# Redesigning a minibinder against a cysteine rich repeat protein

The target was a cysteine rich repeat protein from Betaproteobacteria: MKILIYLFLGLGQFVIQTAWANDAACFSIHDPDRKNVCLAMSKKQNSYCYSVKDHDTKNMCLANVMAQQSYCHSIKSHDMKQQCLAQVK

The starting binder was: DKDEIIKIYIIIQIILQILMILIKKLVDKIQEIIMQRFNRLNEEQEDDDDDEERDKRQKIVNYIQEKLDKKGQRIALILQEIQIILMFIFLELL

Predicted starting complex, target first:
Amino acid sequence: MKILIYLFLGLGQFVIQTAWANDAACFSIHDPDRKNVCLAMSKKQNSYCYSVKDHDTKNMCLANVMAQQSYCHSIKSHDMKQQCLAQVK
Amino acid sequence: DKDEIIKIYIIIQIILQILMILIKKLVDKIQEIIMQRFNRLNEEQEDDDDDEERDKRQKIVNYIQEKLDKKGQRIALILQEIQIILMFIFLELL
Repeated sequence: MKILIYLFLGLGQFVIQTAWANDAACFSIHDPDRKNVCLAMSKKQNSYCYSVKDHDTKNMCLANVMAQQSYCHSIKSHDMKQQCLAQVK
Repeated sequence: DKDEIIKIYIIIQIILQILMILIKKLVDKIQEIIMQRFNRLNEEQEDDDDDEERDKRQKIVNYIQEKLDKKGQRIALILQEIQIILMFIFLELL
């Protein structure tokens, strides 16, 4: 019992620190569109996708974050659209 | 008395862990609200002549987002250091 409680506390610390580290890595990206895609994926927040300027990148971001293939169909580039449809479940 | 010390240690560690989770959730929520406001302003002022203004706002928003992330991470690290210090004190009491 007591040993299991210590293991849960240790696992909780690891999860929290990993979440902060993932976000920090995204903030080091210089390109604003790539930074916003990174933050959207790391935080699971579509608001960062809407800040992306490039139309096809924005829809790819939204499709992945929201897990909706409908956003893939809005992509104009054929190659990017097919990639989106293949990877978004 | 060892049972009482163990109970107090566990309760304090759980409270600290909850505080770290709440700090992360609070920072994420504030950052989400700022991004939603930024996106709404871009929609209201989306004119062909305003791309430079959007880029300036993007730069300011990115700076604010990064500062919030660093402050939240610093607070979380301080709480983690307190947890580690309390662990060493607990080991000395046993």

All structures and binding effects here were computed, and none has been tested experimentally.

## Val27Leu and Arg54Ile

With leucine in place of Val27 and isoleucine in place of Arg54, the binder's predicted affinity fell. Leu27, on the first helix, still rested against target Trp20. Ile54, on the second, lost arginine's hydrogen bond to the target's Ser51 backbone and its packing against Lys53. Either substitution could have been responsible.

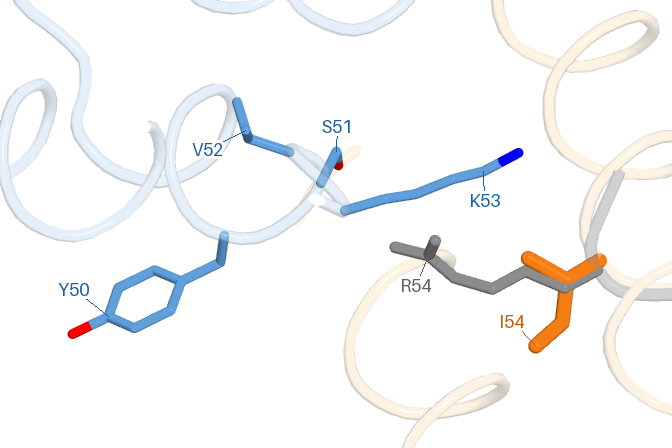
Arg54 (gray) replaced by isoleucine (orange), with target Tyr50 through Lys53 (blue). Only one of the repeated predictions is pictured each time, with dashes for its possible hydrogen bonds; the discussion ignores those that don't recur across predictions.

## Ile6Gln, Ile14Val, Gln31Tyr and Gln36Glu

The binder received glutamine in place of Ile6, valine for Ile14, tyrosine for Gln31 and glutamate for Gln36. Severe impairment of predicted binding followed, with no reliable model of the complex. Of the replaced residues, only Gln31 had made a firm contact, a hydrogen bond to target Lys43, making its loss a plausible cause.

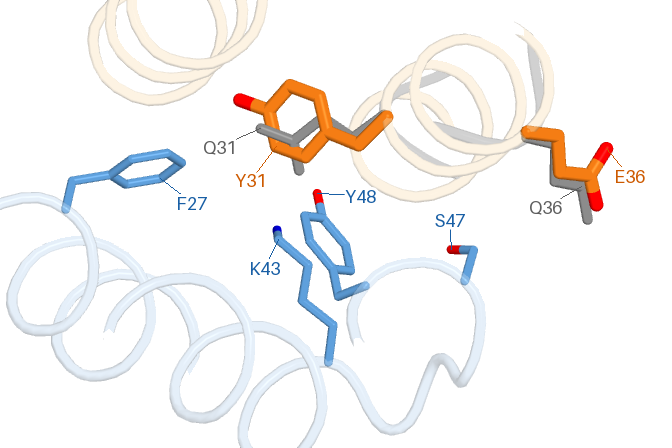
Tyrosine for Gln31 and glutamate for Gln36, with target Phe27, Lys43, Ser47 and Tyr48.

## Ile6Leu, Gln13Arg and Asp28Arg

The mutant with leucine in place of Ile6 and arginines in place of Gln13 and Asp28 sank far below the incumbent in predicted affinity. Its placement became uncertain. Binder Gln13 had touched target Leu9, and Asp28 had formed a salt bridge with target Lys43, an attraction that arginine may have turned into repulsion.

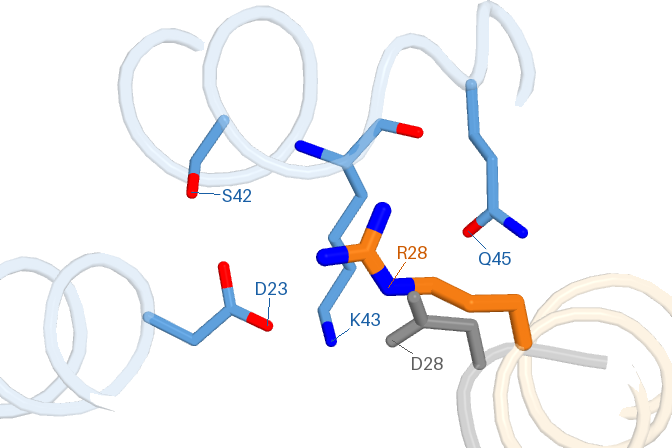
Arginine for Asp28, with target Asp23, Lys43 and Gln45.

## Asn62Arg and Gln73Val

With arginine in place of Asn62 and valine in place of Gln73, predicted affinity dropped steeply. No dependable complex emerged. Arginine may have been repelled by target Lys35, which Asn62 had grazed, or the short, branched valine may have fitted target Trp20 less well than glutamine.

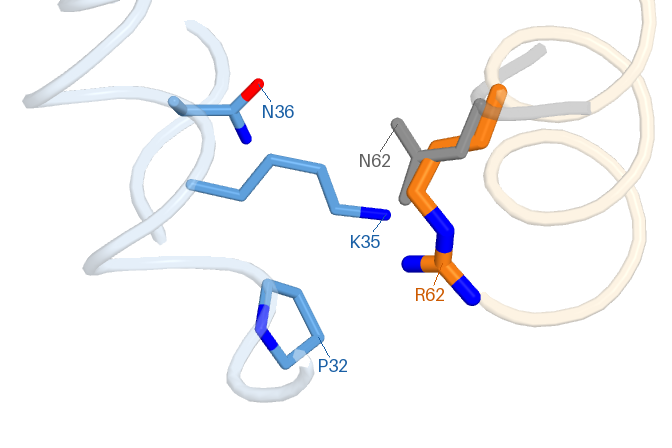
Arginine for Asn62, with target Pro32, Lys35 and Asn36.

## Ile6Glu, Arg54Tyr and Gln65Ala

Glutamate went in place of Ile6, tyrosine replaced Arg54 and alanine replaced Gln65, with no net effect on modeled binding. Position 6, previously unengaged, gained a salt bridge to target Lys2 and a hydrogen bond to target Tyr6. Tyr54 preserved the contacts with target Ser51 and Lys53, and Ala65 still reached target Phe27. The added bonds brought no evident reward.

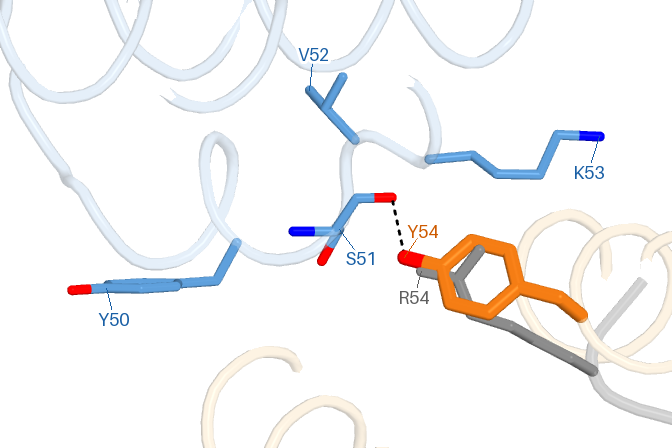
Tyrosine for Arg54, with target Tyr50 through Lys53.

## Gln36Tyr and Gly72Ile

The mutant with tyrosine in place of Gln36 and isoleucine in place of Gly72 fell far below the incumbent in expected affinity. It could not be placed reliably. The original residues had only brushed target Ser47 and Trp20, respectively, so bulkier ones may have lacked room.

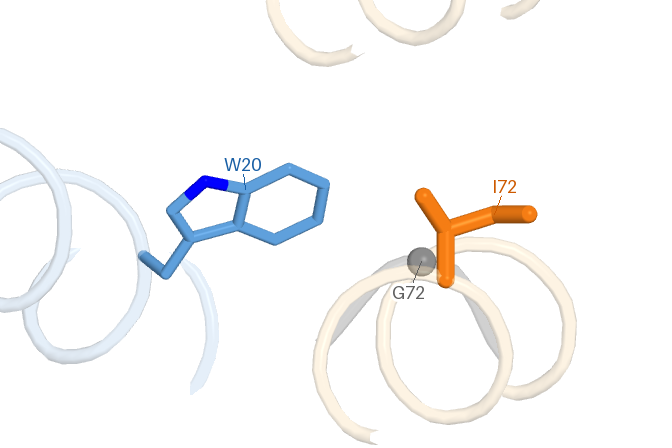
Isoleucine for Gly72, with target Trp20.

## Phe38Leu and Asp55Asn

With leucine in place of Phe38 and asparagine in place of Asp55, predicted affinity held steady. Leu38 largely withdrew from target Ser51, and position 55's salt bridge to target Lys53 became a hydrogen bond. Binder Arg54 also lost its hold on both, suggesting that this patch tolerated some loosening.

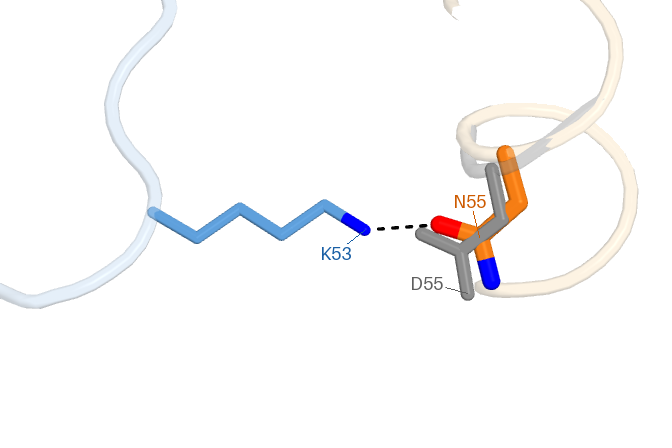
Asparagine for Asp55, with target Lys53.

## Asn39Gln, Asn62Leu and Leu77Ser

The binder took glutamine in place of Asn39, leucine for Asn62 and serine for Leu77. Modeled binding was essentially unchanged. Gln39 lost hydrogen bonds to target Ser47 and Ser51, while Leu62 settled against target Pro32 and Lys35, perhaps compensating. Position 77 stayed out of contact.

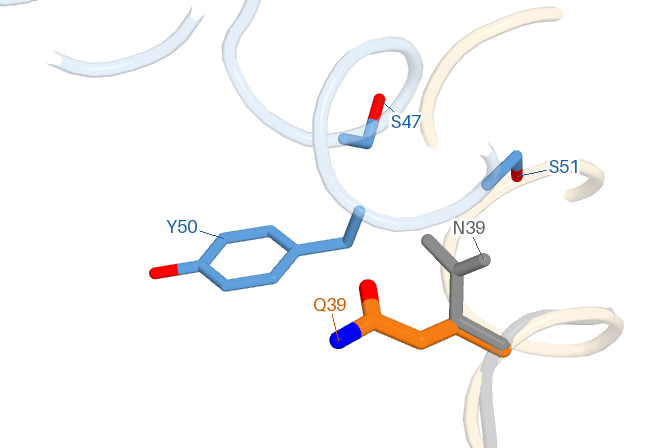
Glutamine for Asn39, with target Ser47, Tyr50 and Ser51.

## Ile10Leu, Gln65Ala and Asp69Gln

The mutant with leucine in place of Ile10, alanine for Gln65 and glutamine for Asp69 stayed about level with the incumbent in predicted affinity. Leu10 and Ala65 kept their respective target partners, Ile5 and Phe27. Gln69 removed a negative charge near target Asp23 and hydrogen-bonded to target Lys43, attractive chemistry that yielded no overall gain here.

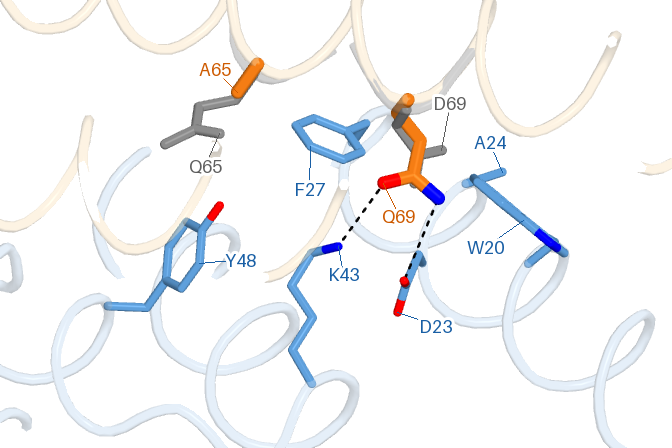
Glutamine for Asp69 and alanine for Gln65, with target Trp20, Asp23, Phe27 and Lys43.

## Tyr9Trp and Asp69Gln

With tryptophan in place of Tyr9 and glutamine in place of Asp69, predicted affinity rose, and this mutant replaced the starting design as the incumbent. Tyr9 had lacked a stable partner, whereas the larger ring reached target Ile5 and Tyr6. Binder Met87 also engaged target Tyr6 and Leu9.

Gln69 again traded a like-charge pairing for a hydrogen bond to target Lys43. Since that had not sufficed in the previous mutant, Trp9 or the combination may have made the difference.

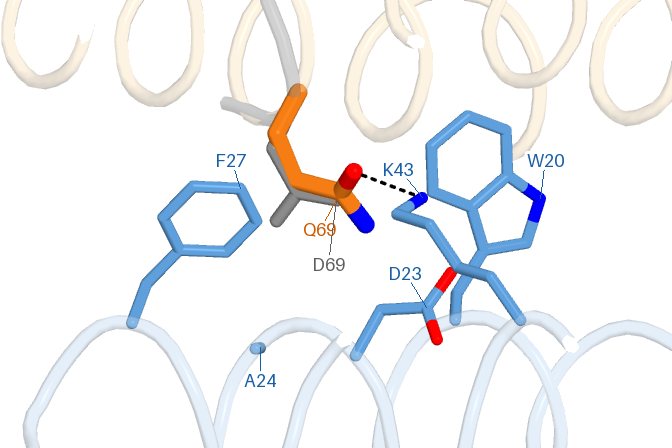
Glutamine for Asp69, with target Trp20, Asp23, Phe27 and Lys43.

## Met20Ser, Lys24Leu and Ile84Lys

Serine went in place of Met20, leucine replaced Lys24 and lysine replaced Ile84. Predicted binding was impaired. The small serine scarcely reached target Ile16, and Leu24 kept its packing against target Ala19 and Trp20 but forfeited the salt bridge to target Asp23. Either loss could have mattered, while position 84 remained peripheral.

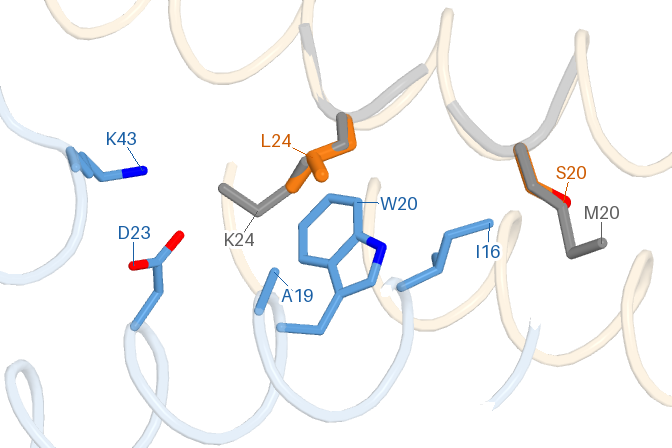
Leucine for Lys24 and serine for Met20, with target Ile16, Ala19, Trp20 and Asp23.

## Ile10Met, Gln31Tyr and Asn39Met

The mutant with methionines in place of Ile10 and Asn39 and tyrosine in place of Gln31 sank far below the incumbent in computed affinity. Its binding mode was unresolved. Methionine could not reproduce Asn39's hydrogen bonds to target Ser47 and Ser51, but Gln39 had lost those without an overall penalty. Suspicion therefore fell again on Tyr31, though it was never tested alone.

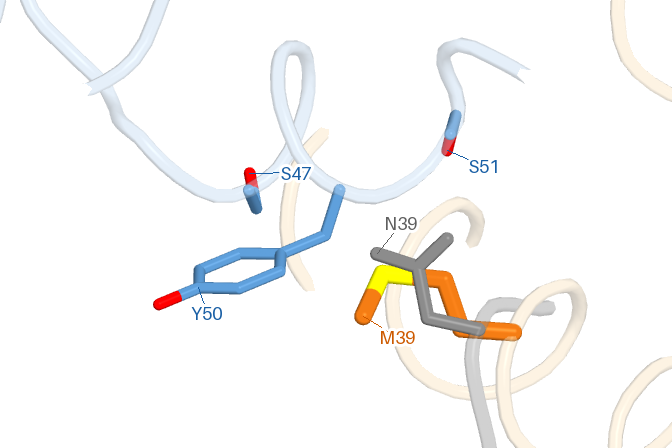
Methionine for Asn39, with target Ser47, Tyr50 and Ser51.

## Trp9Ser and Met20Trp

With serine in place of Trp9 and tryptophan in place of Met20, predicted affinity fell sharply. Ser9 gave up the packing against target Ile5 and Tyr6, while the new tryptophan lay against target Gln13 and Ile16. These contacts did not readily explain so large a drop.

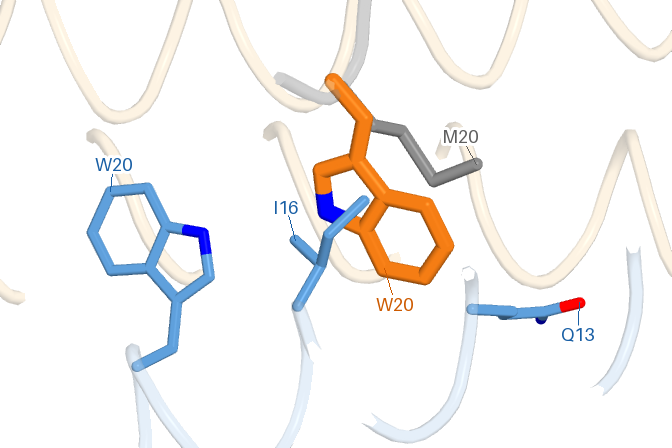
Tryptophan for Met20, with target Gln13, Ile16 and Trp20.

## Ile6Glu, Asn62Met and Gln73Met

The binder received glutamate in place of Ile6 and methionines in place of Asn62 and Gln73. Predicted binding was enhanced, and all three were carried forward. Glu6 met target Lys2, Met62 lay against target Lys35 and Tyr48, and Met73 spanned target Trp20 and Ala24.

Flexible, nonpolar methionine suits both aromatic rings and lysine's hydrocarbon stem. The new packing may have outweighed the contacts that binder Trp9 and Met87 lost.

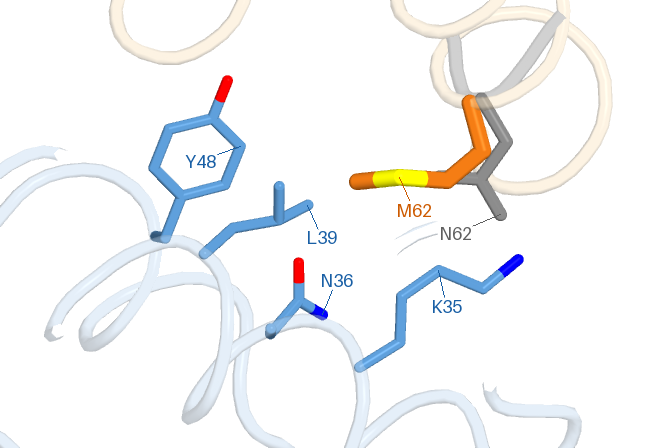
Methionine for Asn62, with target Lys35, Asn36, Leu39 and Tyr48.

## Trp9Tyr, Ile10Leu, Met20Gln and Gln58Tyr

The mutant with tyrosines in place of Trp9 and Gln58, leucine for Ile10 and glutamine for Met20 rose above the incumbent in predicted affinity and succeeded it. The restored Tyr9 let go of target Tyr6, but Leu10 picked it up. Gln20 stayed against target Ile16 and hydrogen-bonded to target Gln13.

Where Gln58 had only skimmed the surface, Tyr58 rested against target Pro32 and Asn36, hydrogen-bonding to the latter. Pairing packing with a polar bond plausibly helped, although no single substitution could be credited.

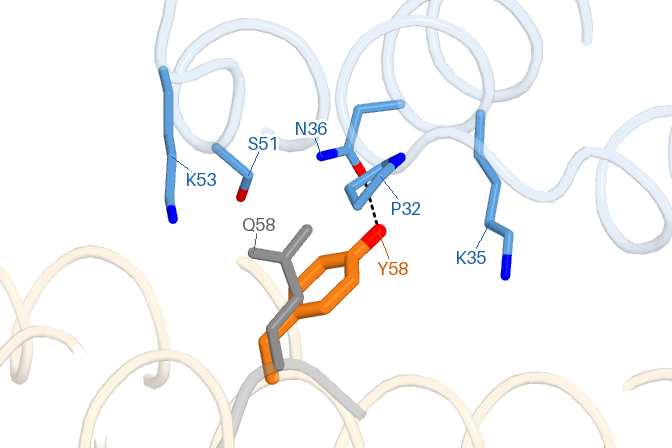
Tyrosine for Gln58, with target Pro32, Asn36 and Ser51.

## Phe38Trp, Met62Trp, Glu66Ile and Ala76Pro

With tryptophans in place of Phe38 and Met62, isoleucine for Glu66 and proline for Ala76, predicted affinity fell. Trp62 added contacts with target Asn36, Leu39 and Tyr48, and the other three kept their partners, but binder Arg54 and Tyr58 lost contacts. The bulky Trp62 may have displaced them, or proline may have distorted the second helix beside target Trp20.

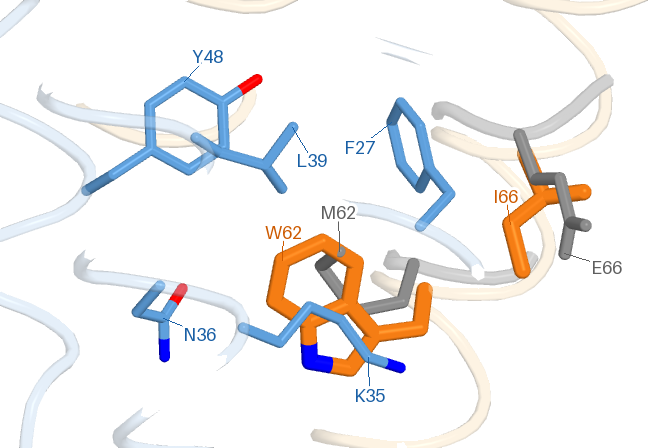
Tryptophan for Met62 and isoleucine for Glu66, with target Phe27, Lys35, Asn36, Leu39 and Tyr48.

## Met35Ile and Gln65Ala

Isoleucine went in place of Met35 and alanine in place of Gln65. No net effect on modeled binding followed, and the incumbent stayed. Ile35 touched target Ser51 as well as Tyr48, possibly offsetting the loss of Gln65's hydrogen bond to that tyrosine.

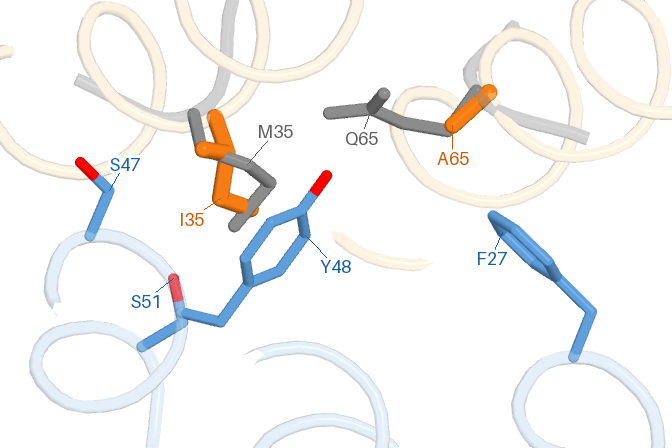
Isoleucine for Met35 and alanine for Gln65, with target Phe27, Tyr48 and Ser51.

## Met35Leu, Gln65Trp and Met73Leu

The mutant with leucines in place of Met35 and Met73 and tryptophan in place of Gln65 sank below the incumbent in predicted affinity. Both leucines broadened their packing, but Trp65 lacked the hydrogen bond to target Tyr48. Binder Val27 also left target Trp20, and hydrogen bonds to target Gln45 and Ser51 were lost, suggesting a less favorable overall seating.

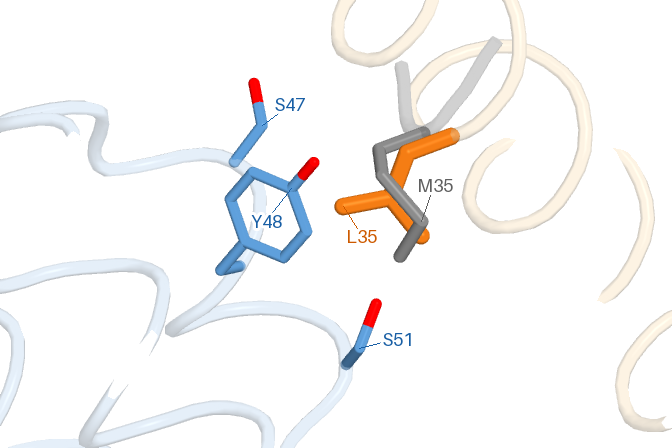
Leucine for Met35, with target Ser47, Tyr48 and Ser51.

## The final design and the target's preferences

The best design carried Glu6, Leu10, Gln20, Tyr58, Met62, Gln69 and Met73, and was predicted to bind far better than the start, through a confidently modeled interface.

Its sequence was: DKDEIEKIYLIIQIILQILQILIKKLVDKIQEIIMQRFNRLNEEQEDDDDDEERDKRYKIVMYIQEKLQKKGMRIALILQEIQIILMFIFLELL

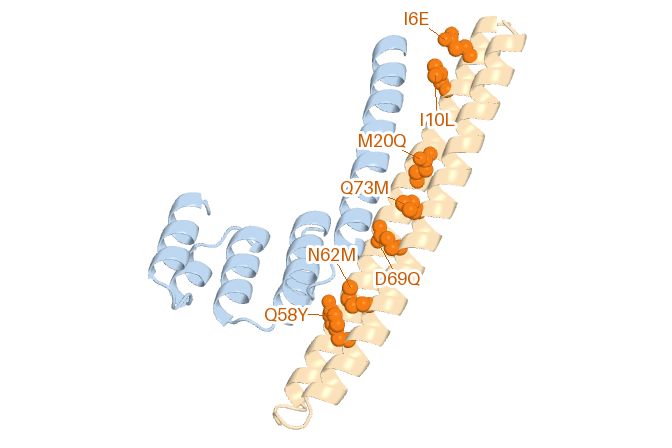
The final complex, with the target pale blue, the binder pale orange and side chains differing from the start as orange spheres.

The predictions favored covering target Trp20 and Phe27 with nonpolar residues and the stems of long polar ones: binder Lys24, Val27, Met62, Gln65, Gln69, Met73 and Ala76. Beside these, they favored complementary charges and hydrogen bonds, with binder Lys24 facing target Asp23, and binder Asp28, Gln31 and Gln69 surrounding target Lys43.

Farther out, the favored design offered acidic Glu6 to target Lys2 and nonpolar Leu10 to target Ile5 and Tyr6. Its Gln20 and Tyr58 could both pack and hydrogen-bond.

The warnings all came from combined substitutions. The predictions disfavored mutants with arginine at binder position 28 or 62, tyrosine at 31, leucine at 24, serine or tryptophan at 20, tryptophan at 62 or 65, bulk at 72, or proline at 76. Extra contacts alone did not guarantee better predicted binding.